# Substitutions in an antibody Fv against ribosomal protein eL30

The surface this Fv covers on large ribosomal subunit protein eL30 is a patchwork of helices and loops, offering aliphatic, aromatic and polar side chains along with exposed backbone.

Target sequence: MAPKTNKSADSINARLALVMKSGKYNIGYNSTLNSLRSGKSKLVIISSNCPPLKKSELEYYAMLSQTQVHHFSGTNRELGNACGKYFSICTLGITDAGDSDIIPSH

Starting Fv: VH: QVQLVQSGAEVKKPGASVKVSCKASGYTFTDYIMNWMRQAPGQGLEWMGWIRSNTGIATYADKFQGRVTFTLDTSISTAYMELSRLRSDDTAVYYCARLDLTLDPRGDYWGQGTLVTVSS VL: DVVMTQSPLSLPVTLGQPASISCRSSQSLEDEDGDSILHWYLQKPGQSPQLLIYLASNRASGVPDRFSGSGSGTDFTLKISRVEAEDVGVYYCMQLWYEPHTFGQGTKLEIK

Predicted starting complex, target first:
């Protein structure tokens, strides 16, 4: 495989696809929140239409655990698609990026 | 308009391989997942797996693991399915499909199907 | 693997009469938001499958309102309020919550 990809292949979507293949993650608000509380999350992805109360709570616990938050520009349906799922994802907690460089160094 | 156009029917002998093509048009090929399904004559549908068009990362149903390979040529917006070590029970119509409802309100898009016949 | 069980497998219906198809999943298909990741397809004779209902109850674009879906979790129903000649074919439910994604056996609808 070496087809030339456009600029979107360097996007968050390509990095998410690698996480889903080779990494470890939690799909959904409750499992992501639980992993934040236990200190296991390395990055939290929140869709643009995540309900405000859920978003605020995720941001609060991410701040307490010094976990980076990425605000995904697309809707929960677009985030689900980016993760290779046929359902909506409002929140994704990444505990191991695997082969992906989605989590910045340090 | 979204279209998925598949290669023509094939007749193969047991033990051979077949490669079915699926050319996509009417959408940004690299933004979506391509699914592969099959349907034996007179039987129901069976999901074989998918490939993400922008990364080439594929997932295969366990039944096909080790015998099926999904590949891409993004320069011509085409997905390929290759099935090896063919058996007579691999005789089926093979479909490619974009099953992504999140970005397109018009629903799913399926190719026309490719009949692969495995006979001695 | 999640087993999808349809009933009936054969459904002869008088033109203009209602029809109902059941689909049962061996595991819950409900996501955290309460959506059931279950779709209904119709495969007309000689054609590729076409989407009728997504997320258990939503009609796909262009699907007549005589088609409706209901149910959640493990038990789902597709209803046709008045069967027309163009409704002949095989109906499949498909779950997309778990991998591998799986189909029901199909329900062949015929006009008697």
């Amino acid at each position: 495989m070496a087809p030339k990809t456009n600029k979107s292949a360097d996007s968050i979507n390509a990095r998410l696809a690698l996480v889903m293949k080779s990494g470890k993650y939690n799909i959904g608000y409750n499992s992501t929140l639980n992993s934040l509380r236990s200190g296991k999350s390395k990055l939290v992805i929140i869709s643009s239409n995540c309900p405000p109360l859920k978003k605020s709570e995720l941001e609060y616990y991410a701040m307490l655990s010094q976990t980076q938050v990425h605000h995904f520009s697309g809707t929960n349906r677009e985030l689900g698609n980016a993760c290779g799922k046929y359902f909506s994802i409002c929140t994704l907690g990444i505990t191991d990026a695997g082969d992906s460089d989605i989590i910045p160094s340090h | 308009q979204v279209q998925l156009v598949q290669s023509g029917a094939e007749v193969k002998k047991p033990g051979a391989s077949v490669k079915v093509s699926c050319k996509a048009s009417g959408y940004t090929f690299t933004d979506y997942i391509m699914n592969w399904m099959r349907q034996a004559p007179g039987q129901g549908l069976e999901w074989m797996g998918w490939i993400r068009s922008n990364t080439g990362i594929a997932t295969y149903a366990d039944k096909f693991q080790g015998r099926v390979t999904f590949t891409l040529d993004t320069s011509i917006s085409t997905a390929y399915m290759e099935l090896s070590r063919l058996r007579s029970d691999d005789t089926a119509v093979y479909y490619c499909a974009r099953l992504d409802l999140t970005l397109d309100p018009r629903g799913d898009y399926w190719g026309q199907g490719t009949l692969v016949t495995v006979s001695s | 693997d999640v087993v999808m069980t349809q009933s009936p497998l054969s459904l002869p219906v008088t033109l203009g009469q209602p029809a109902s198809i059941s689909c049962r999943s061996s595991q819950s298909l409900e996501d955290e938001d309460g959506d059931s990741i279950l779709h209904w397809y119709l495969q007309k004779p000689g054609q590729s499958p076409q989407l009728l209902i997504y997320l258990a109850s939503n009609r796909a674009s262009g699907v007549p309102d005589r088609f409706s879906g209901s149910g959640s979790g493990t038990d789902f129903t597709l209803k046709i309020s008045r069967v027309e000649a163009e409704d002949v074919g095989v109906y499949y439910c498909m779950q997309l919550w778990y991998e591998p994604h799986t189909f029901g056996q199909g329900t062949k609808l015929e006009i008697k």

All structures and changes in binding described here are computed predictions, not experimental observations. Binder residues carry H: or L: for the heavy or light chain, and target residues have no prefix. Numbering is sequential along each chain and follows no antibody scheme. Each round is compared with the baseline, the best design up to that point.

## Round 1: H:I33K/H:T102L

The pair H:I33K/H:T102L ranks better than the start and becomes the baseline. In CDR-H1, H:I33 rests against G84, while lysine keeps that contact, reaches Y86 and hydrogen-bonds to N81. In CDR-H3, H:T102 touches R77 and bonds to its backbone, whereas leucine lies against the rings of Y86 and F87. Both changes make chemical sense, but this round cannot divide the credit.

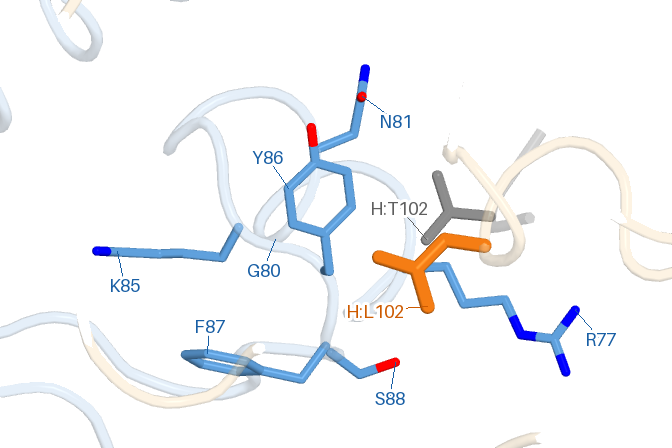
H:T102L, with the old side chain in gray, the new one in orange and target residues, including R77, Y86 and F87, in blue. Here and below, any dashes link polar atoms that lie close in one sampled model; only those that persist from model to model count as bonds in the text.

## Round 2: H:L102P

H:L102P is predicted to impair binding, so leucine stays. Proline retains Y86 and F87 and adds contact with R77, including a backbone hydrogen bond. The contacts therefore do not explain the loss, although proline's ring may restrict CDR-H3 unfavorably.

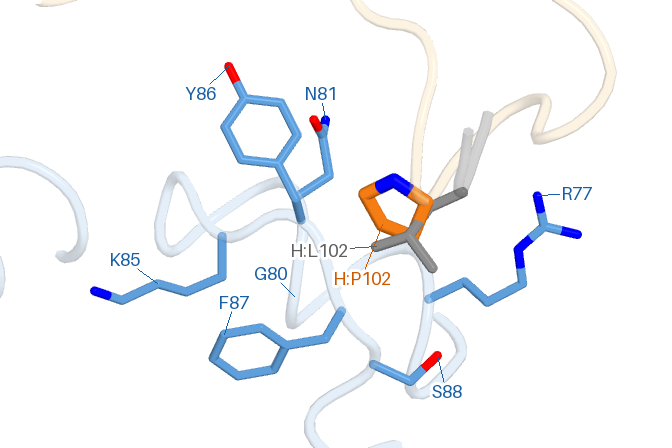
H:L102P beside target residues R77, N81, Y86 and F87.

## Round 3: L:W97M

L:W97M is predicted to be advantageous and is carried forward. Both side chains at this CDR-L3 position lean on F87. Flexible methionine may fit against the phenyl ring more comfortably than a bulky indole, though the unchanged partner leaves the reason open.

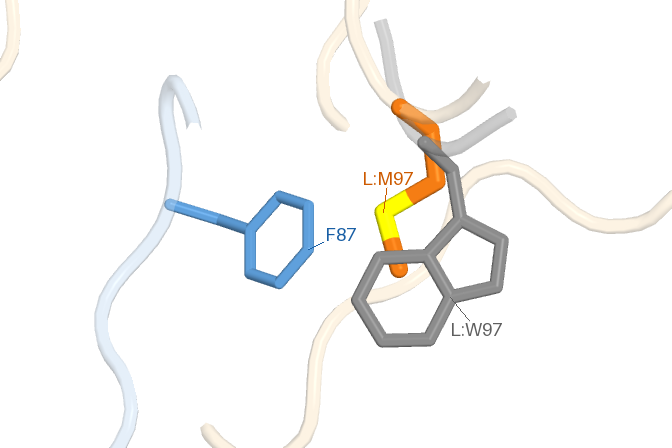
L:W97M next to target residue F87.

## Round 4: L:L96H

With L:L96H, the design ranks far worse, and leucine is retained. This CDR-L3 residue meets Y86 before and after, but H:L99 loses its own contact with that tyrosine. A flat, polar imidazole probably fits poorly among the nonpolar side chains around the ring.

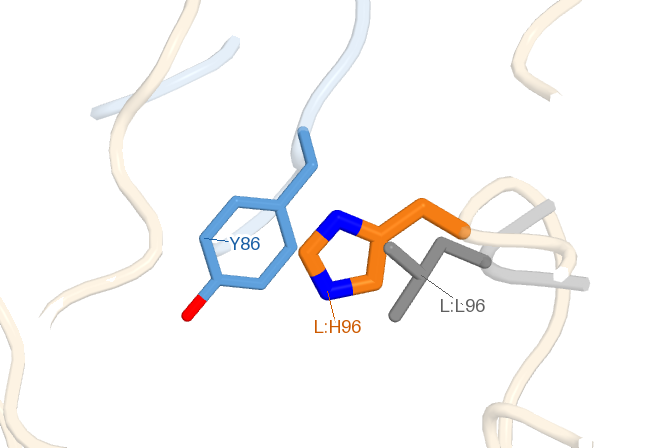
L:L96H with target residue Y86.

## Round 5: L:E32D

Shortening a CDR-L1 side chain through L:E32D is predicted to be harmful, and the baseline stands. Glutamate sits against G28, whereas aspartate only grazes I27, G28 and Y29. Elsewhere, H:I57 loses L18. Since the charge is unchanged, reach seems to matter here.

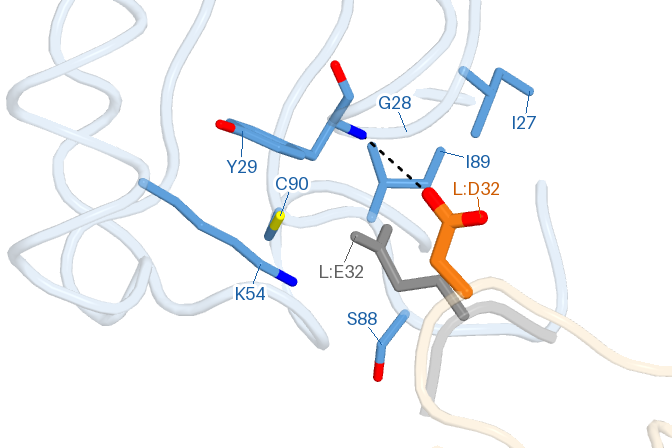
L:E32D near target residues I27, G28, Y29 and K54.

## Round 6: L:H101F

L:H101F is predicted to be tolerated, ranking about level with the baseline, which keeps its histidine. Either ring at this CDR-L3 position contacts Y86. That suggests the position supplies mainly a ring surface, with little need for histidine's nitrogens.

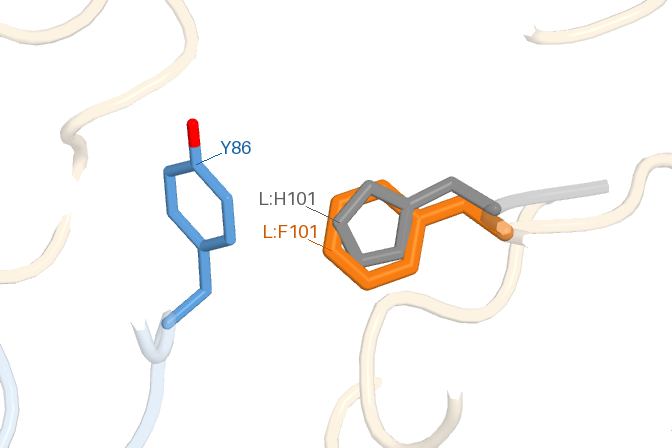
L:H101F alongside target residue Y86.

## Round 7: H:I57R

H:I57R ranks worse and is dropped. In CDR-H2, isoleucine covers A17 and L18 on a target helix. Arginine keeps only L18, and the backbone hydrogen bond from neighboring H:A58 to K21 disappears. A compact hydrophobe likely suits this patch better than a long cation placed near a target lysine.

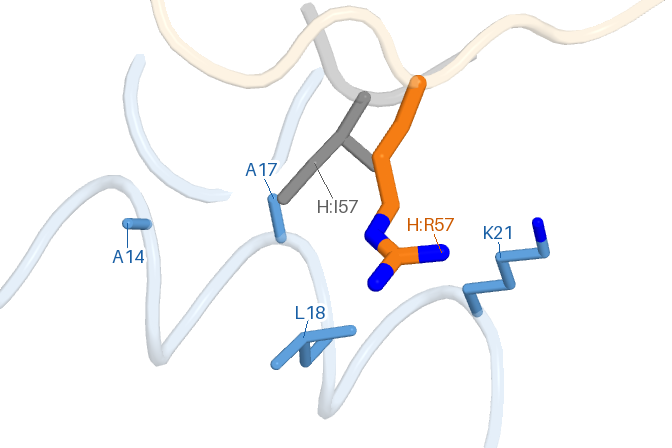
H:I57R with target residues A14, A17, L18 and K21.

## Round 8: H:K33I

The reversion H:K33I is predicted to be damaging, so lysine remains. Isoleucine cannot form the hydrogen bond to N81 and only brushes N81, G84 and Y86. This isolates one half of round 1: lysine contributes in the current background, plausibly because its long stem lies along the target loop while its amine reaches N81.

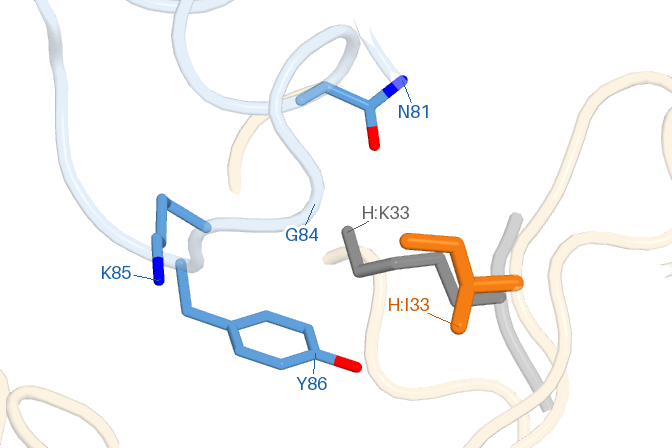
H:K33I facing target residues N81, G84, K85 and Y86.

## Round 9: L:E32A

L:E32A is predicted to impair binding and is not kept. Glutamate's contact with G28 goes, and alanine finds no lasting partner on the target. Together with the aspartate result, this suggests that shorter side chains cannot span the gap.

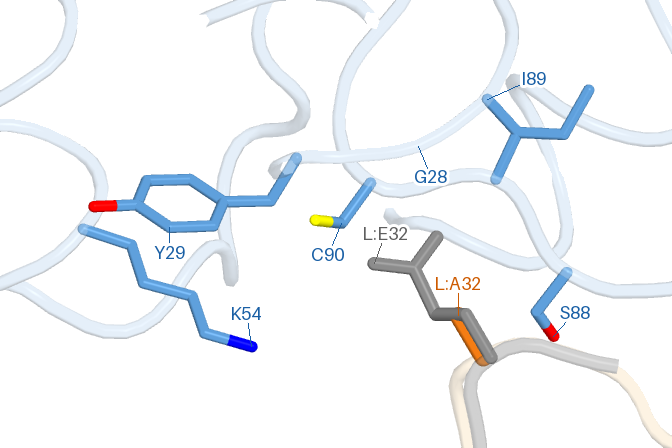
L:E32A near target residues G28, Y29 and K54.

## Round 10: H:L99R

Placing arginine in CDR-H3 with H:L99R ranks worse, leaving the baseline unchanged. Leucine presses against Y86, while arginine hardly meets it. The likely costs are lost nonpolar contact and a charged group that is awkward to accommodate beside the ring.

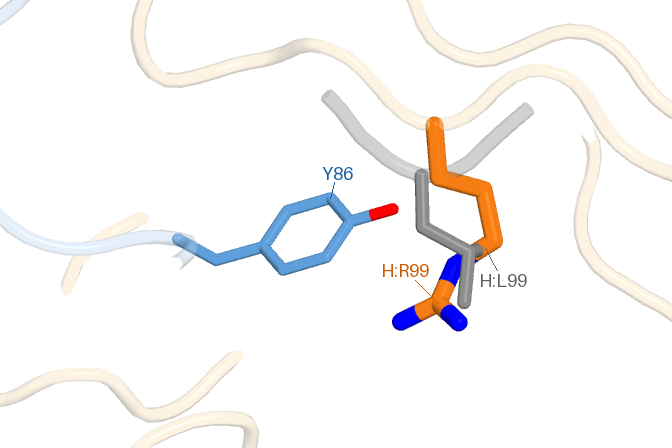
H:L99R beside target residue Y86.

## Round 11: H:K33H/H:L99P

Together, H:K33H/H:L99P are predicted to be harmful, and neither is adopted. Histidine preserves the contacts with G84 and Y86 but lacks the bond to N81. Proline, like leucine, touches Y86. The missing bond, a stiffer CDR-H3 backbone or both could be responsible.

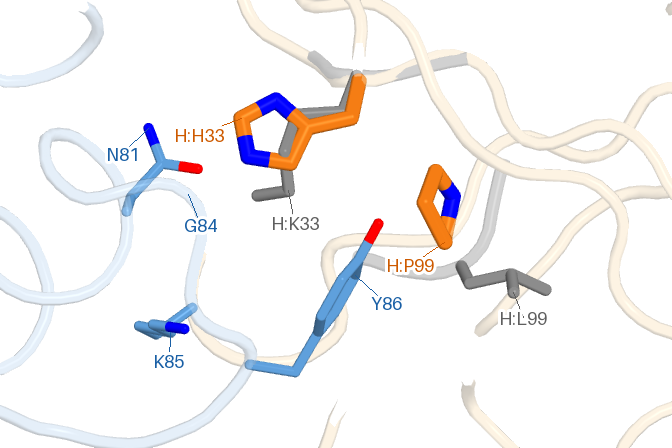
H:K33H/H:L99P with target residues N81, G84 and Y86.

## Round 12: L:L96V

L:L96V is predicted to be severely damaging, and leucine stays. Valine still touches Y86, so the contacts alone do not account for such a large drop. With both polar histidine and nonpolar valine faring badly, the position probably depends on leucine's particular length and shape.

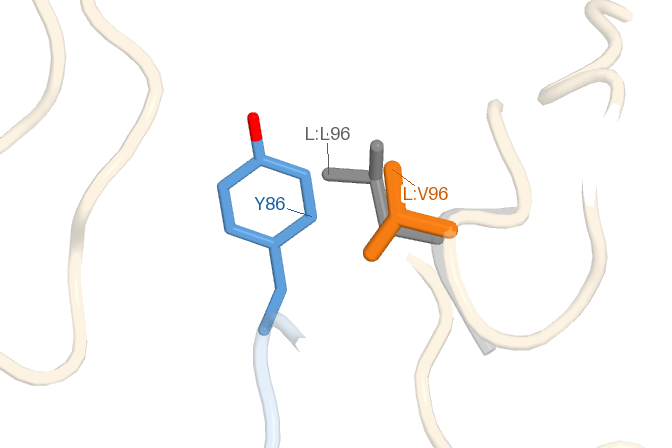
L:L96V next to target residue Y86.

## Round 13: H:D31R

The charge reversal H:D31R is predicted to improve binding and joins the baseline. Aspartate and arginine at this CDR-H1 position both make only glancing contact with N81, so no new direct interaction explains the gain. Longer-range electrostatics or a subtle loop adjustment are possibilities.

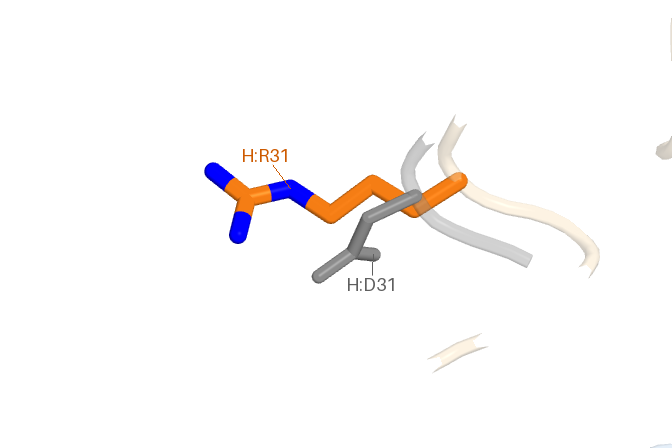
H:D31R, with no target residue near enough to be drawn.

## Round 14: H:K33S

H:K33S ranks far worse and is discarded. Serine gives up N81 and G84 and scarcely reaches Y86. Nearby, H:R52 loses A17 and gains a hydrogen bond to the N81 backbone, while H:L102 picks up Y86, a contact it lacks in the current baseline. These adjustments apparently cannot replace lysine's long side chain.

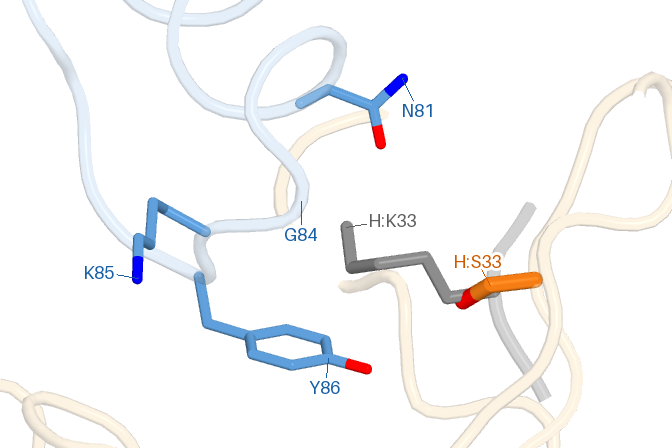
H:K33S near target residues N81, G84 and Y86.

## Round 15: H:L102E

Predicted binding is impaired by H:L102E, so the baseline holds. Leucine now lies against R77 and F87, whereas glutamate contacts N81 and Y86 and hydrogen-bonds to N81. Meanwhile, H:K33 loses its bond to N81 and H:L99 loses Y86. The new bond seems to come at the expense of existing interactions.

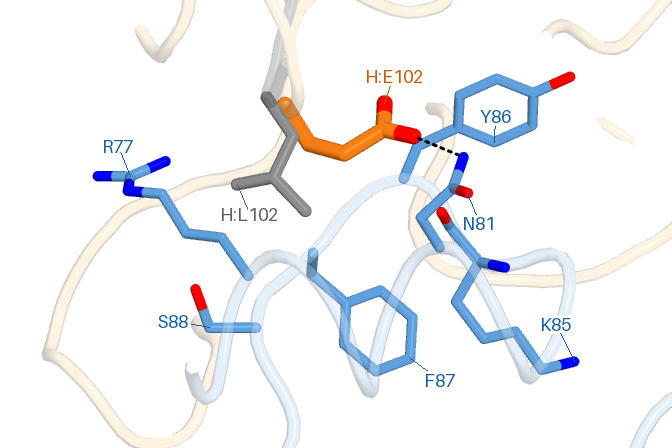
H:L102E among target residues R77, N81, Y86 and F87.

## Round 16: H:K33I/L:L96F

The combination H:K33I/L:L96F is predicted to be very harmful and is set aside. Isoleucine again loses the N81 bond and only skims G84 and Y86, while phenylalanine maintains contact with Y86. Around them, H:R52 trades A17 for A82 and the N81 backbone, H:L102 trades R77 for Y86, and L:D31 loses F87.

The drop exceeds that for H:K33I alone, hinting that phenylalanine crowds the site. However, the baseline has changed since round 8, and L:L96F is not tested by itself.

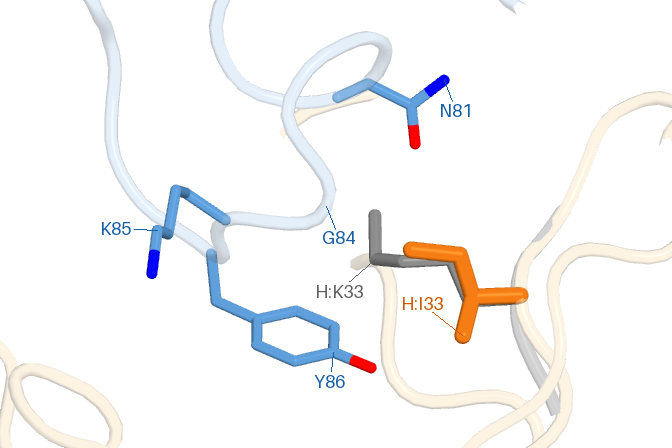
H:K33I with target residues N81, G84, K85 and Y86.

## Round 17: H:N35D/H:L103K

H:N35D/H:L103K ranks worse, and neither substitution is kept. In CDR-H1, aspartate preserves asparagine's hydrogen bond to Y86 and adds packing against it. In CDR-H3, lysine abandons leucine's contact with N81 without finding another stable partner. L:E99 gains a salt bridge to K85, but L:I37 loses Y86. Burying a charge or losing nonpolar contact could outweigh the gains, though the two substitutions cannot be judged separately.

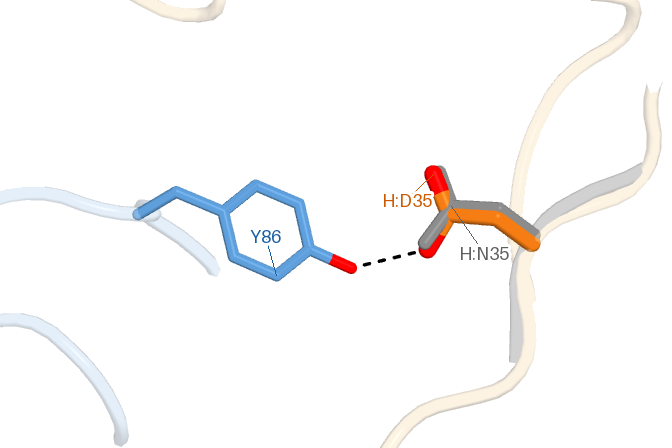
H:N35D beside target residue Y86.

## Round 18: H:K33P/H:N54D

H:K33P/H:N54D is predicted to be damaging and is not carried forward. Proline loses N81 and G84, retaining only faint contact with Y86, which H:L102 now touches. In CDR-H2, both asparagine and aspartate merely graze N13. Earlier rounds make the loss of lysine the likelier cause, but an effect of the added negative charge cannot be excluded.

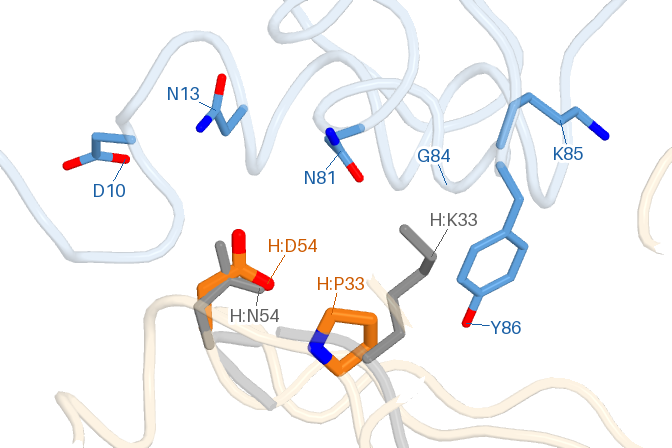
H:K33P/H:N54D with target residues N13, N81, G84 and Y86.

## The best design: H:D31R/H:I33K/H:T102L/L:W97M

The baseline set in round 13 is the best design overall. It ranks far better than the start, and its interface is predicted with confidence.

Final Fv: VH: QVQLVQSGAEVKKPGASVKVSCKASGYTFTRYKMNWMRQAPGQGLEWMGWIRSNTGIATYADKFQGRVTFTLDTSISTAYMELSRLRSDDTAVYYCARLDLLLDPRGDYWGQGTLVTVSS VL: DVVMTQSPLSLPVTLGQPASISCRSSQSLEDEDGDSILHWYLQKPGQSPQLLIYLASNRASGVPDRFSGSGSGTDFTLKISRVEAEDVGVYYCMQLMYEPHTFGQGTKLEIK

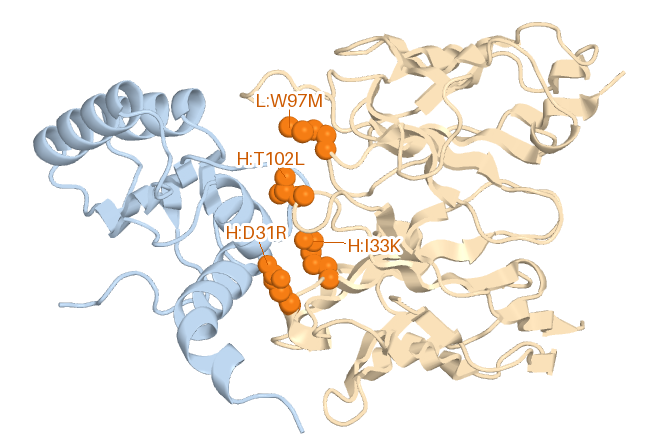
The whole final complex, with the target in pale blue, the binder in pale orange and side chains that differ from the start as orange spheres.

## What eL30 wants from a binder

The predictions favor a close fit around the target loop from G84 to F87. Y86 is surrounded by L:L96, H:L99, L:I37 and L:H101, with a hydrogen bond from H:N35. The strongest preferences are for leucine at L:96 and for lysine at H:33, which spans G84, Y86 and N81. Leucine is also favored at H:99, while L:101 accepts histidine or phenylalanine. Against F87, the preferred side chains are flexible and nonpolar: methionine at L:97 and leucine at H:102.

Toward the edges, the predictions favor isoleucine at H:57 over A17 and L18, and the full length of glutamate at L:32 to reach G28 and the backbone of Y29 and N30. Arginine beats aspartate at H:31 for reasons the contacts do not reveal.

They argue against shortening H:K33 or L:E32, reshaping L:L96, putting arginine at H:57 or H:99, and placing proline or glutamate at H:102. An added hydrogen bond or salt bridge is no assurance of better predicted binding, especially when the packing around Y86 suffers.